The target is a leucine-rich repeat-containing N-terminal plant-type domain-containing protein from Pentapetalae.

Target sequence: MRGNETDRLALLAIKAQIKQDPHNVFSSWNESIHFCFWHGVSCGRRHRQRVTRLDVQSQRLAGSLSPHIGNLSFLRELVLQNNSFSNKIPPEIGHLRRLQVLSLYRNSFSGPIPYNISYCSNLIFMYFGSNGLVGKIPSEFGSLPKLREIVLEKII

Starting minibinder sequence: MDKGEPYVELILKEFDEDGEVIRRNSLRISSKQDVEEAKKEFLEVMKKLIKNAKNAELEEIHHKGKSGKKTIKKYNLEEIKKLLE

Predicted complex (target, then binder):
Amino acid sequence: MRGNETDRLALLAIKAQIKQDPHNVFSSWNESIHFCFWHGVSCGRRHRQRVTRLDVQSQRLAGSLSPHIGNLSFLRELVLQNNSFSNKIPPEIGHLRRLQVLSLYRNSFSGPIPYNISYCSNLIFMYFGSNGLVGKIPSEFGSLPKLREIVLEKII
Amino acid sequence: MDKGEPYVELILKEFDEDGEVIRRNSLRISSKQDVEEAKKEFLEVMKKLIKNAKNAELEEIHHKGKSGKKTIKKYNLEEIKKLLE
């Protein structure tokens, strides 16, 4: 399967988990245009048909984040802040080896912070505040070599 | 959690030779949590950063809820290292 088809299928799986979309963000996510032109989706210059940024912040979205997010292997930025995403943070985020920015701030994510996120060795910024997360801070986060800022809340 | 409830905020900053912040890690601790236990856990997670830092500061900020009053305690790098031991 070609990498651009893998990205398209991952995005469609993400769309499939959305239960409320009052601003019609995902109406542009259809086969009439290439996914690099879908609302909130940006593709890279060197890898022109690979998704490098997914930004659907502040859209009053509700639903869960699909584990297929982990198939967007060129993703550098995931910005979901200020929505109503629920359920667990998928540990498959740990597959995103190029990920630099992870913003899940101000959502309804629950359960533990997956230690698998520590596999994202290029992370610079991580924001988990204002969710329903529980459990201990993964000790592996202290070893992330490029990390400049992490914001945590409600750990225990 | 909600505005108006008391909480504690820990902010660990690492500085470079020019005094610029190069790492900033923070934890918000609800009033229902043991602040000293949470502080130990946070610093243990950040142990490598603290061990390797040339300069760092920990701010422990106690927010008194709706009154808006704050009390701030600051720890320098040597004091932070003592908190780990």

All structures and binding outcomes here are computed predictions, and none has been measured.

The first variant applies Arg23Phe and Lys48Met to the starting binder, and the pair seems to hurt predicted binding badly. Arg23, on the binder's second strand, originally hydrogen bonds to the backbone of target Leu147, while Lys48, on its first helix, only grazes target Gly142 and Ser143. A phenylalanine side chain cannot donate a hydrogen bond, which may matter, but the variant cannot be placed reliably on the target, so there are no new contacts to compare. The starting design remains the current lead.

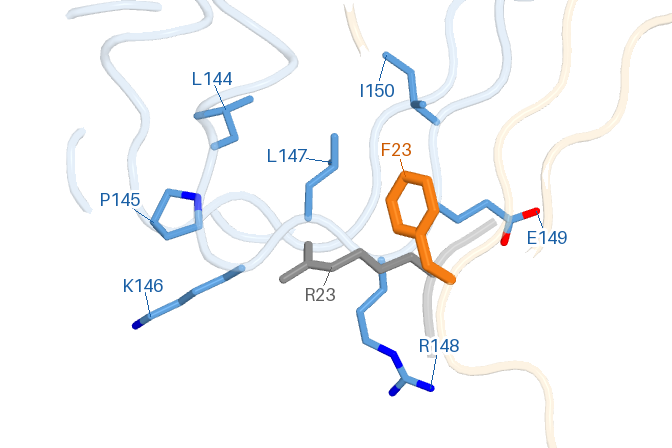
Arg23Phe beside target residues Leu144 to Ile150, with the old side chain in gray, the new one in orange and the target's residues in blue. Throughout, dashed lines are the polar contacts of just the one model drawn; a bond that most other predictions lack is treated as absent in the text.

With Ile22Lys and Ser26Ile, the binder likely ranks far above the current lead. Position 26 on the second strand pairs its backbone with target Ile150 and Leu152 either way, but isoleucine also rests against target Val151. A branched, nonpolar side chain suits both a strand and that neighbor, which plausibly explains the gain. Lys22 stays peripheral, while binder Met1 gains contact with target Glu153 and Arg23 bonds to the backbone of target Leu144. Both replacements are carried forward.

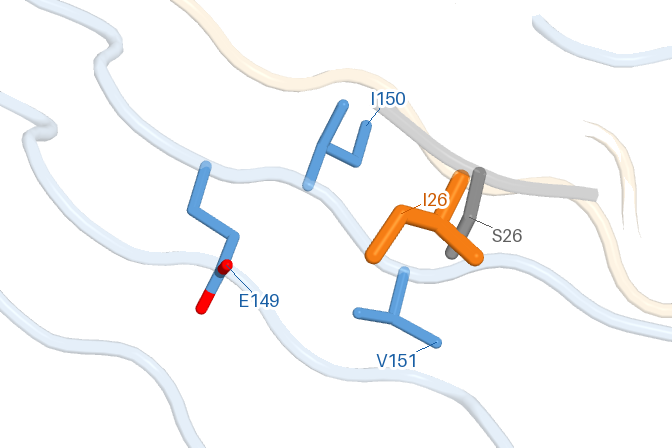
Ser26Ile with target Glu149, Ile150 and Val151.

Lys22Tyr with Arg23Lys is likely a large setback. In the current lead, Arg23 hydrogen bonds to the backbone of target Phe141 and Leu144 and lies against Leu147 and Arg148. Lysine retains only the Arg148 contact, suggesting that positive charge alone cannot substitute for arginine's reach and multiple donors. Tyr22 adds a backbone hydrogen bond to target Arg148 without rescuing the variant, which is dropped.

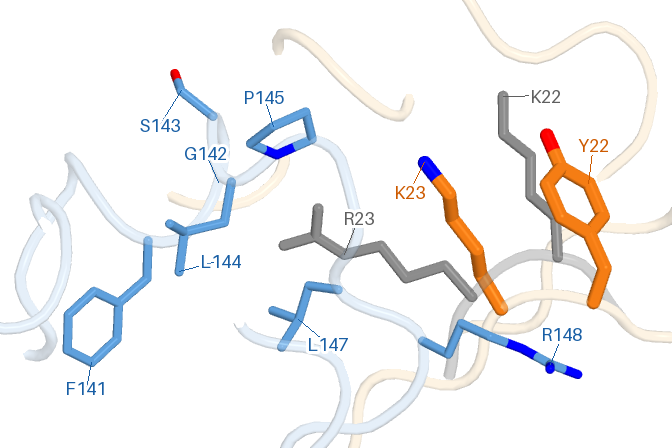
Arg23Lys and Lys22Tyr with target Phe141, Leu144, Leu147 and Arg148.

Ala38Asn and Leu49Tyr, both on the first helix, are together predicted to be affinity-enhancing. Ala38 has no lasting partner, whereas Asn38 hydrogen bonds to target Lys154. Leu49 only brushes target Gly142, but Tyr49 settles against Gly142 and Leu147 and bonds to the backbone of Phe141 and Leu144, as binder Arg23 gives up its Leu144 bond. Tyrosine seems to suit this site by offering both a ring and a hydroxyl, though either replacement could supply the gain. Both join the current lead.

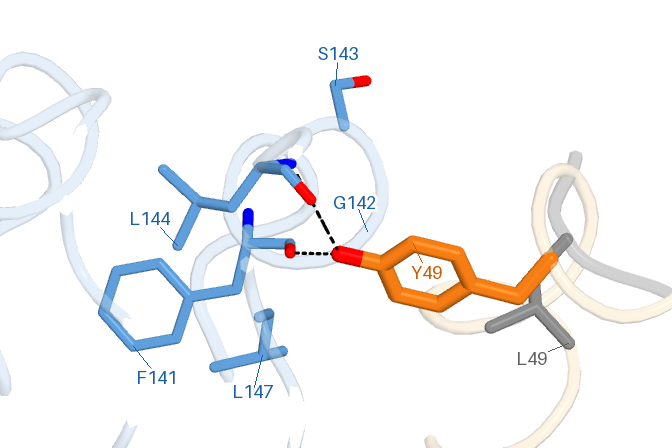
Leu49Tyr with target Phe141, Gly142, Leu144 and Leu147.

Following Gln33Leu and Met46Tyr, the target is expected to be bound far worse than by the current lead. Leu33, in a binder loop, touches target Lys154, Ile155 and Ile156 just as glutamine does. On the helix, Met46 scarcely reaches target Ile150, while Tyr46 presses on both Ile150 and Gly142, and binder Asn25 loses its bond to the Ile150 backbone. The ring may be crowding the interface. Neither replacement is kept.

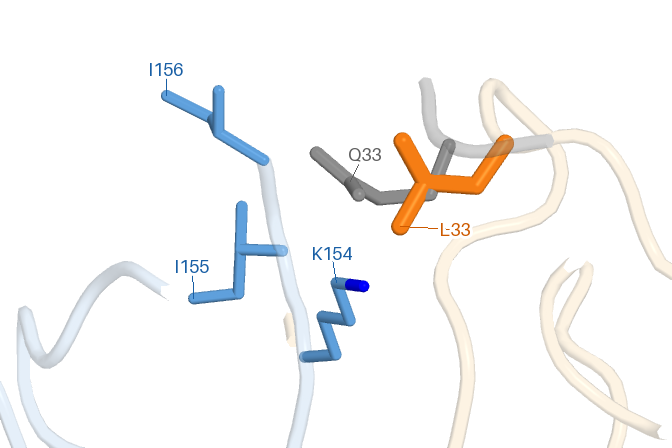
Gln33Leu with target Lys154, Ile155 and Ile156.

Arg28Lys with Val45Phe seems to hurt modelled binding severely. Position 28 keeps its backbone pairing with target Leu152 and Lys154 and its contact with Glu153. The visible change is on the helix, where Val45 sits against target Ile137 and Ser139, and phenylalanine trades Ser139 for Phe141, Gly142 and Ile150. Touching more residues need not mean fitting better, and the ring may be too large here. The current lead stands.

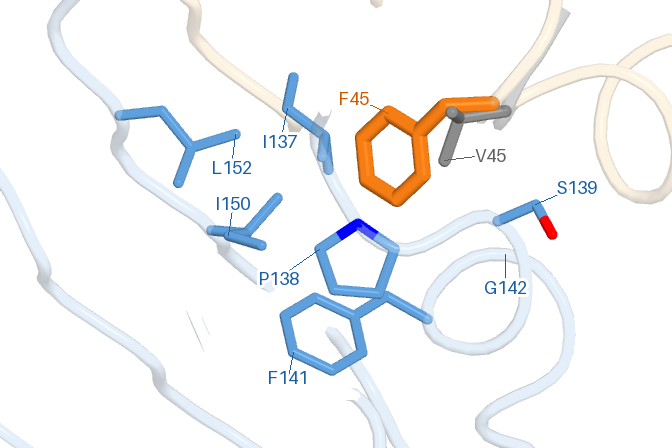
Val45Phe with target Ile137, Ser139, Phe141, Gly142 and Ile150.

With Leu27Tyr and Glu41Trp, the binder likely ranks below the current lead. Tyr27 keeps leucine's contacts with target Ile137 and Leu152, bringing a hydroxyl toward these nonpolar residues, and loses Glu153. On the helix, Trp41 still bonds to the Ile137 backbone but cannot form glutamate's salt bridge with target Lys154, and the bond from binder Asn38 to that lysine also disappears. Losing both partners of Lys154 is a plausible cost, and the variant is set aside.

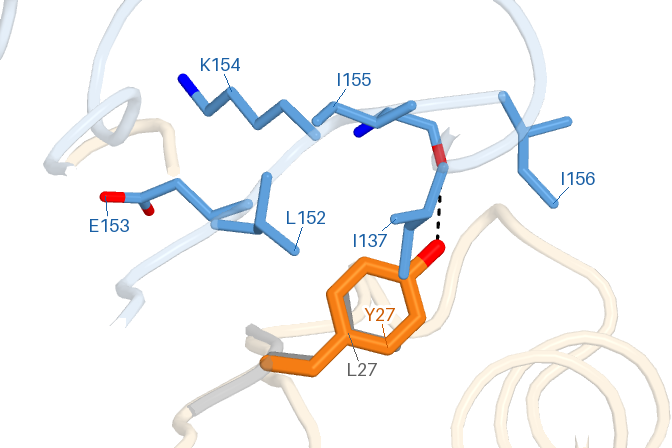
Leu27Tyr with target Ile137, Leu152, Glu153 and Lys154.

Met1Tyr with Arg23Asn is likely a major setback. At the binder's N-terminus, Tyr1 still touches target Glu153 but loses the backbone hydrogen bond to it. Asn23 stays against target Arg148 yet lacks arginine's bond to the Leu147 backbone, probably because it is too short. Binder Asn25 and Tyr49 also lose their bonds to target Ile150 and Phe141, respectively. The current lead is unchanged.

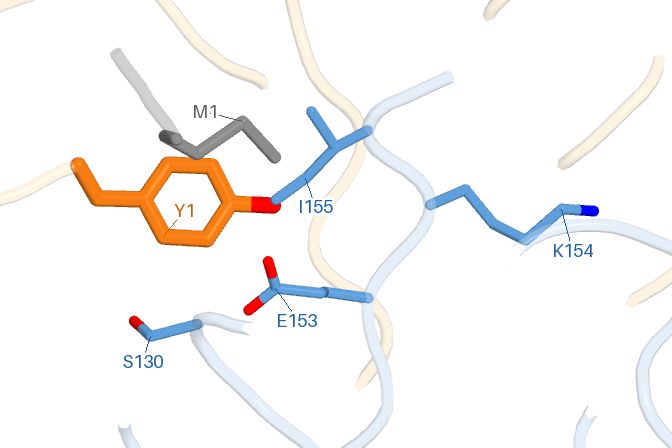
Met1Tyr with target Ser130, Glu153, Lys154 and Ile155.

The prediction for Ile29Leu with Glu41Arg is reduced affinity. Strand residue 29 goes from a faint contact with target Lys154 to none that persists. Arg41 abandons glutamate's contacts with target Lys136 and Ile137 and its salt bridge to Lys154, touching only Ile156. Binder Ser30 and Asn38 lose their bonds to Lys154 too. A positive side chain near two target lysines is probably a poor match, and the pair is discarded.

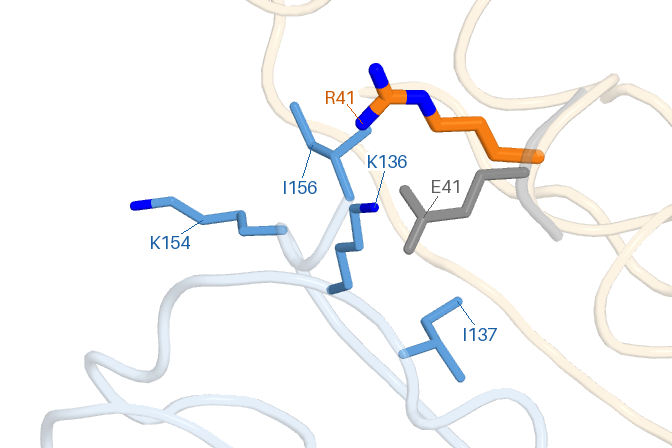
Glu41Arg with target Lys136, Ile137, Lys154 and Ile156.

After Arg24Phe and Asn38Pro, the target is predicted to be bound much more weakly than by the current lead. Phe24 preserves the strand's backbone pairing with target Arg148, but exchanges a salt bridge to Glu149 for simple contact. Pro38 loses asparagine's hydrogen bond to target Lys154 and may distort the helix, since proline has no backbone NH. Either could be responsible, and neither is retained.

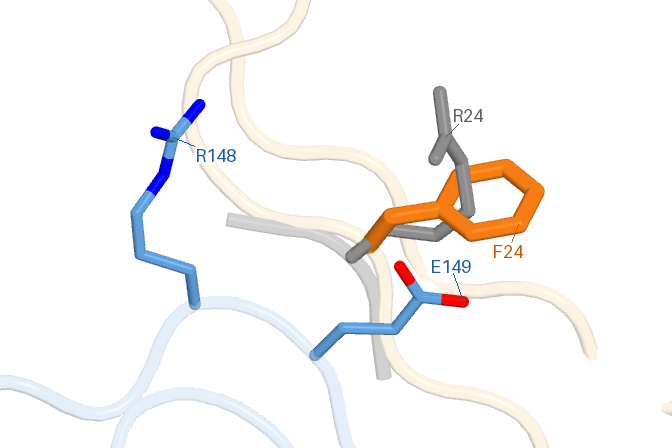
Arg24Phe with target Arg148 and Glu149.

Asp2Glu with Asn25Met seems to help predicted binding. Loop position 2 makes no stable target contact in either form. On the strand, Met25 stays against target Ile150 but lacks asparagine's hydrogen bond to its backbone. Nearby, binder Arg23 gains a bond to the backbone of target Pro145 and contact with Leu147, and Arg24 leans on target Glu149. A flexible, nonpolar side chain may suit Ile150 better and let its neighbors settle. This variant becomes the current lead, with both replacements.

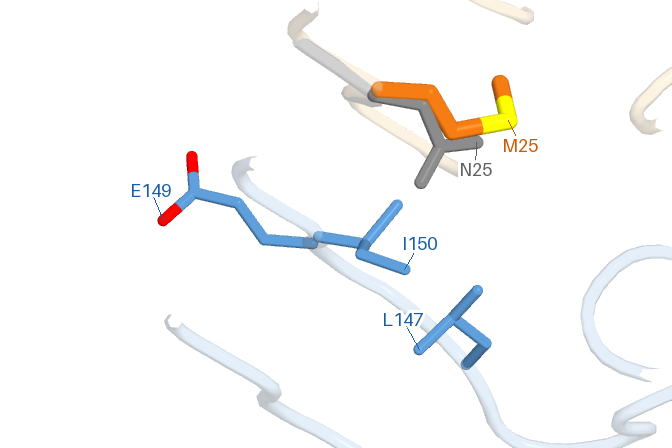
Asn25Met with target Leu147, Glu149 and Ile150.

With Gln33Leu and Tyr49Gln, the binder likely ranks alongside the current lead. Leu33 exchanges a hydrogen bond to the backbone of target Ile156 for contact with Ile155 and Ile156. Gln49 reproduces tyrosine's bonds to the backbone of target Phe141 and Leu144 and adds Gly142, so a long hydrogen bond donor may matter more here than a ring. Tolerance of Leu33 also points to Met46Tyr as the likelier problem in their earlier pairing. Neither replacement is adopted.

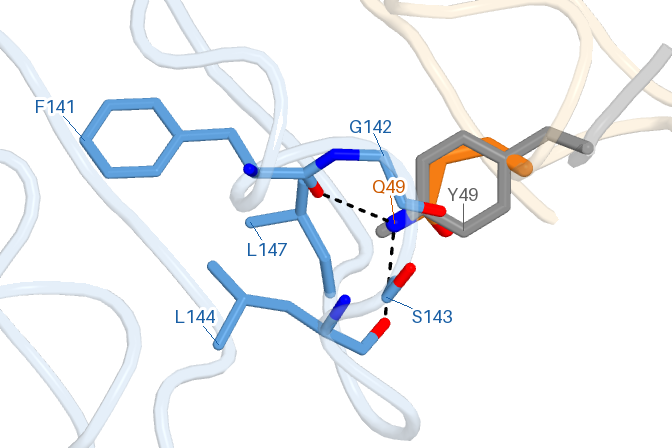
Tyr49Gln with target Phe141, Gly142, Leu144 and Leu147.

Arg23Tyr with Ile26Phe is likely a setback. Tyr23 lies against target Arg148 and forfeits arginine's bonds to the backbone of Pro145 and Leu147. Phe26 preserves the strand pairing and the contact with target Val151, and also reaches Glu149. The lost bonds at position 23 offer the simpler explanation, although a cost from the larger ring at 26 cannot be excluded. The variant is dropped.

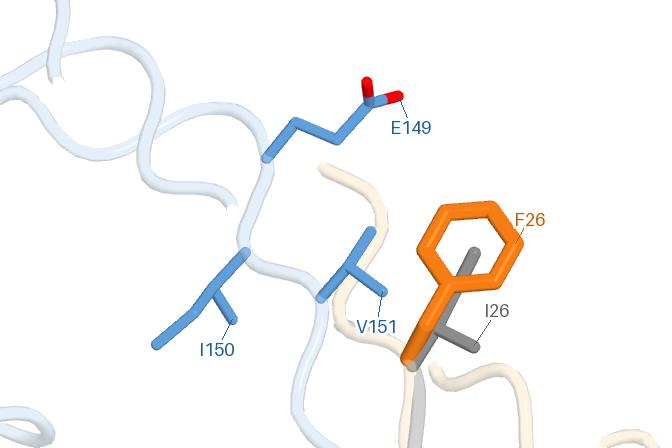
Ile26Phe with target Glu149, Ile150 and Val151.

Glu41Gln with Val45Tyr is computed to be affinity-reducing. Glutamine has nearly glutamate's shape without its charge, and here it loses the contact with target Lys136, the bond to Ile137 and the salt bridge to Lys154. Tyr45 meets target Ile137 and Ser139 as valine does, so its bulk earns no new partner, and binder Lys48 loses its bond to target Ser143. The result fits a need for negative charge at 41, limited room at 45, or both. The current lead stays.

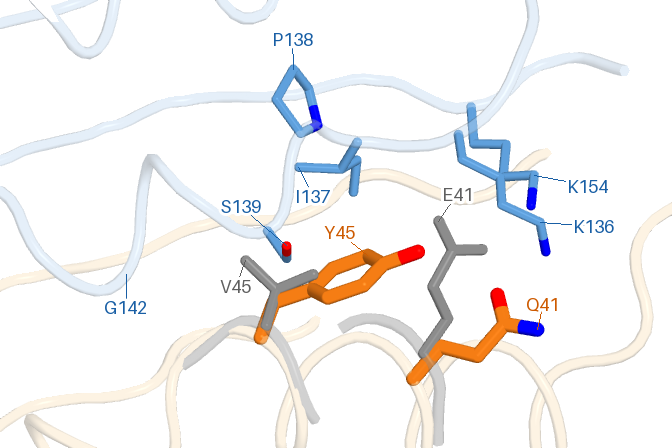
Val45Tyr and Glu41Gln with target Lys136, Ile137, Ser139 and Lys154.

Following Arg23Tyr and Arg24Glu, the target is expected to be bound far worse than by the current lead. Tyr23 again loses the bonds to target Pro145 and Leu147. Glu24 maintains backbone pairing with target Arg148 and Ile150, but puts a negative charge beside Glu149 in place of a salt bridge. That repulsion may explain why the loss is larger than in the other Tyr23 variant. Neither replacement is kept.

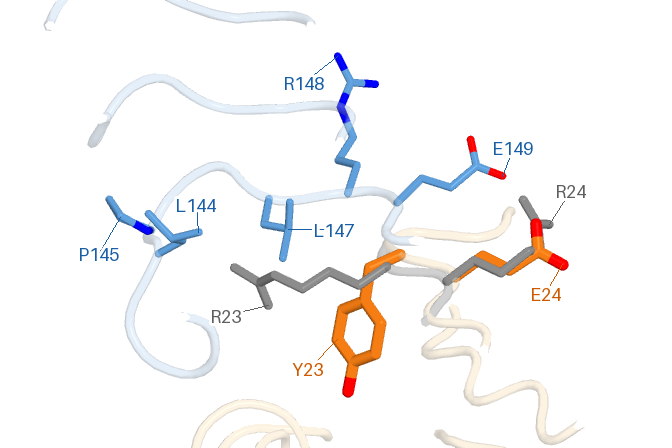
Arg24Glu and Arg23Tyr with target Pro145, Leu147, Arg148 and Glu149.

Arg28Glu with Lys48Ile seems not to matter for predicted binding. Position 28 holds target Leu152 and Lys154 through its backbone, and those bonds survive the charge reversal. Ile48 loses lysine's hydrogen bond to target Ser143 and only skims that surface, while binder Met1 shifts from target Glu153 to Ser130 and Ile155. The lost contacts appear dispensable or compensated, and the current lead is retained.

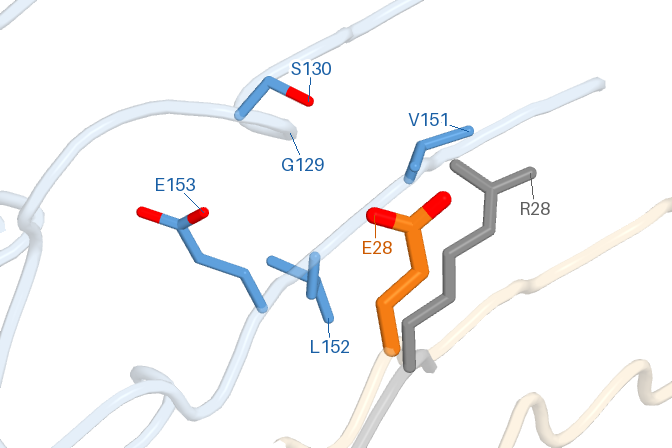
Arg28Glu with target Ser130, Val151, Leu152 and Glu153.

With Lys22Ile and Ser30Asp, the binder likely ranks level with the current lead. Like serine, Asp30 pairs its backbone with target Lys154 and touches Ile155. Position 22 returns to its original isoleucine and remains at the fringe, near target Arg148. This suggests that Ser26Ile supplied most of the early gain, though it is never tested alone. The variant is not carried forward.

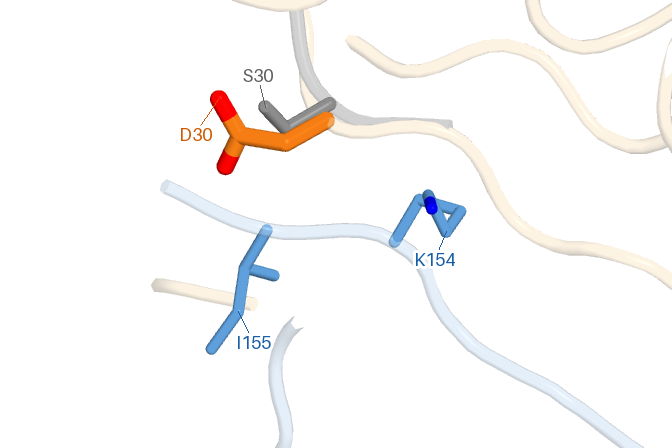
Ser30Asp with target Lys154 and Ile155.

Arg23Ser with Ile26Leu is likely a step backward. Ser23 touches target Arg148 but seems too short to make arginine's bonds to Pro145 and Leu147. Leu26 keeps isoleucine's backbone pairing and its contact with target Val151, so position 23 is again the more probable cause. Both replacements are dropped.

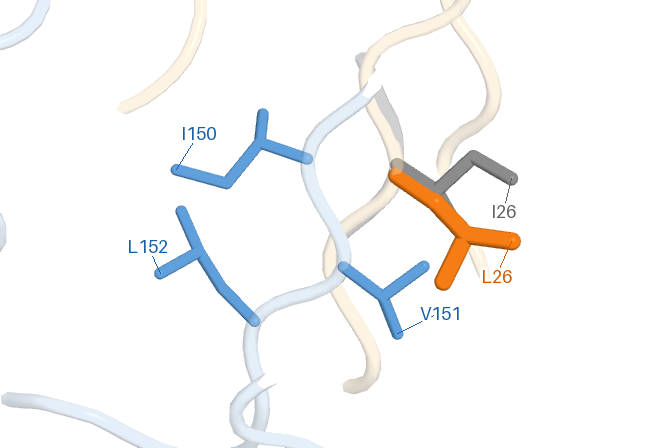
Ile26Leu with target Ile150, Val151 and Leu152.

The best design overall carries Asp2Glu, Ile22Lys, Asn25Met, Ser26Ile, Ala38Asn and Leu49Tyr. It is predicted to bind far better than the start, and its interface is modelled with confidence.

Final sequence: MEKGEPYVELILKEFDEDGEVKRRMILRISSKQDVEENKKEFLEVMKKYIKNAKNAELEEIHHKGKSGKKTIKKYNLEEIKKLLE

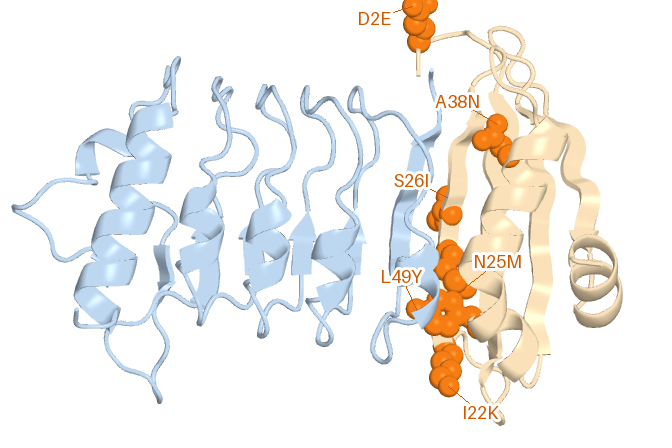
The whole final complex, with the target in pale blue, the binder in pale orange and the side chains that differ from the start as orange spheres.

The predictions favor a binder whose strand pairs with target residues Arg148 to Lys154 through the backbones of positions 24, 26, 28 and 30. Side chain preferences are inferences, since every variant changes two residues. On that strand, they point to Arg23 for reaching the target loop's backbone, Arg24 opposite target Glu149, and nonpolar residues at 25, 26 and 27 to cover target Ile150, Val151, Leu152 and Ile137. On the helix, they point to Glu41 near target Lys136 and Lys154, a compact valine at 45, and a long donor such as tyrosine or glutamine at 49. Binder positions 22, 28, 30, 33 and 48 appear more forgiving. The predictions argue against replacing Arg23, even with lysine, removing or reversing the charges at 24 and 41, placing aromatic rings at 45 or 46, and putting proline into the helix at 38.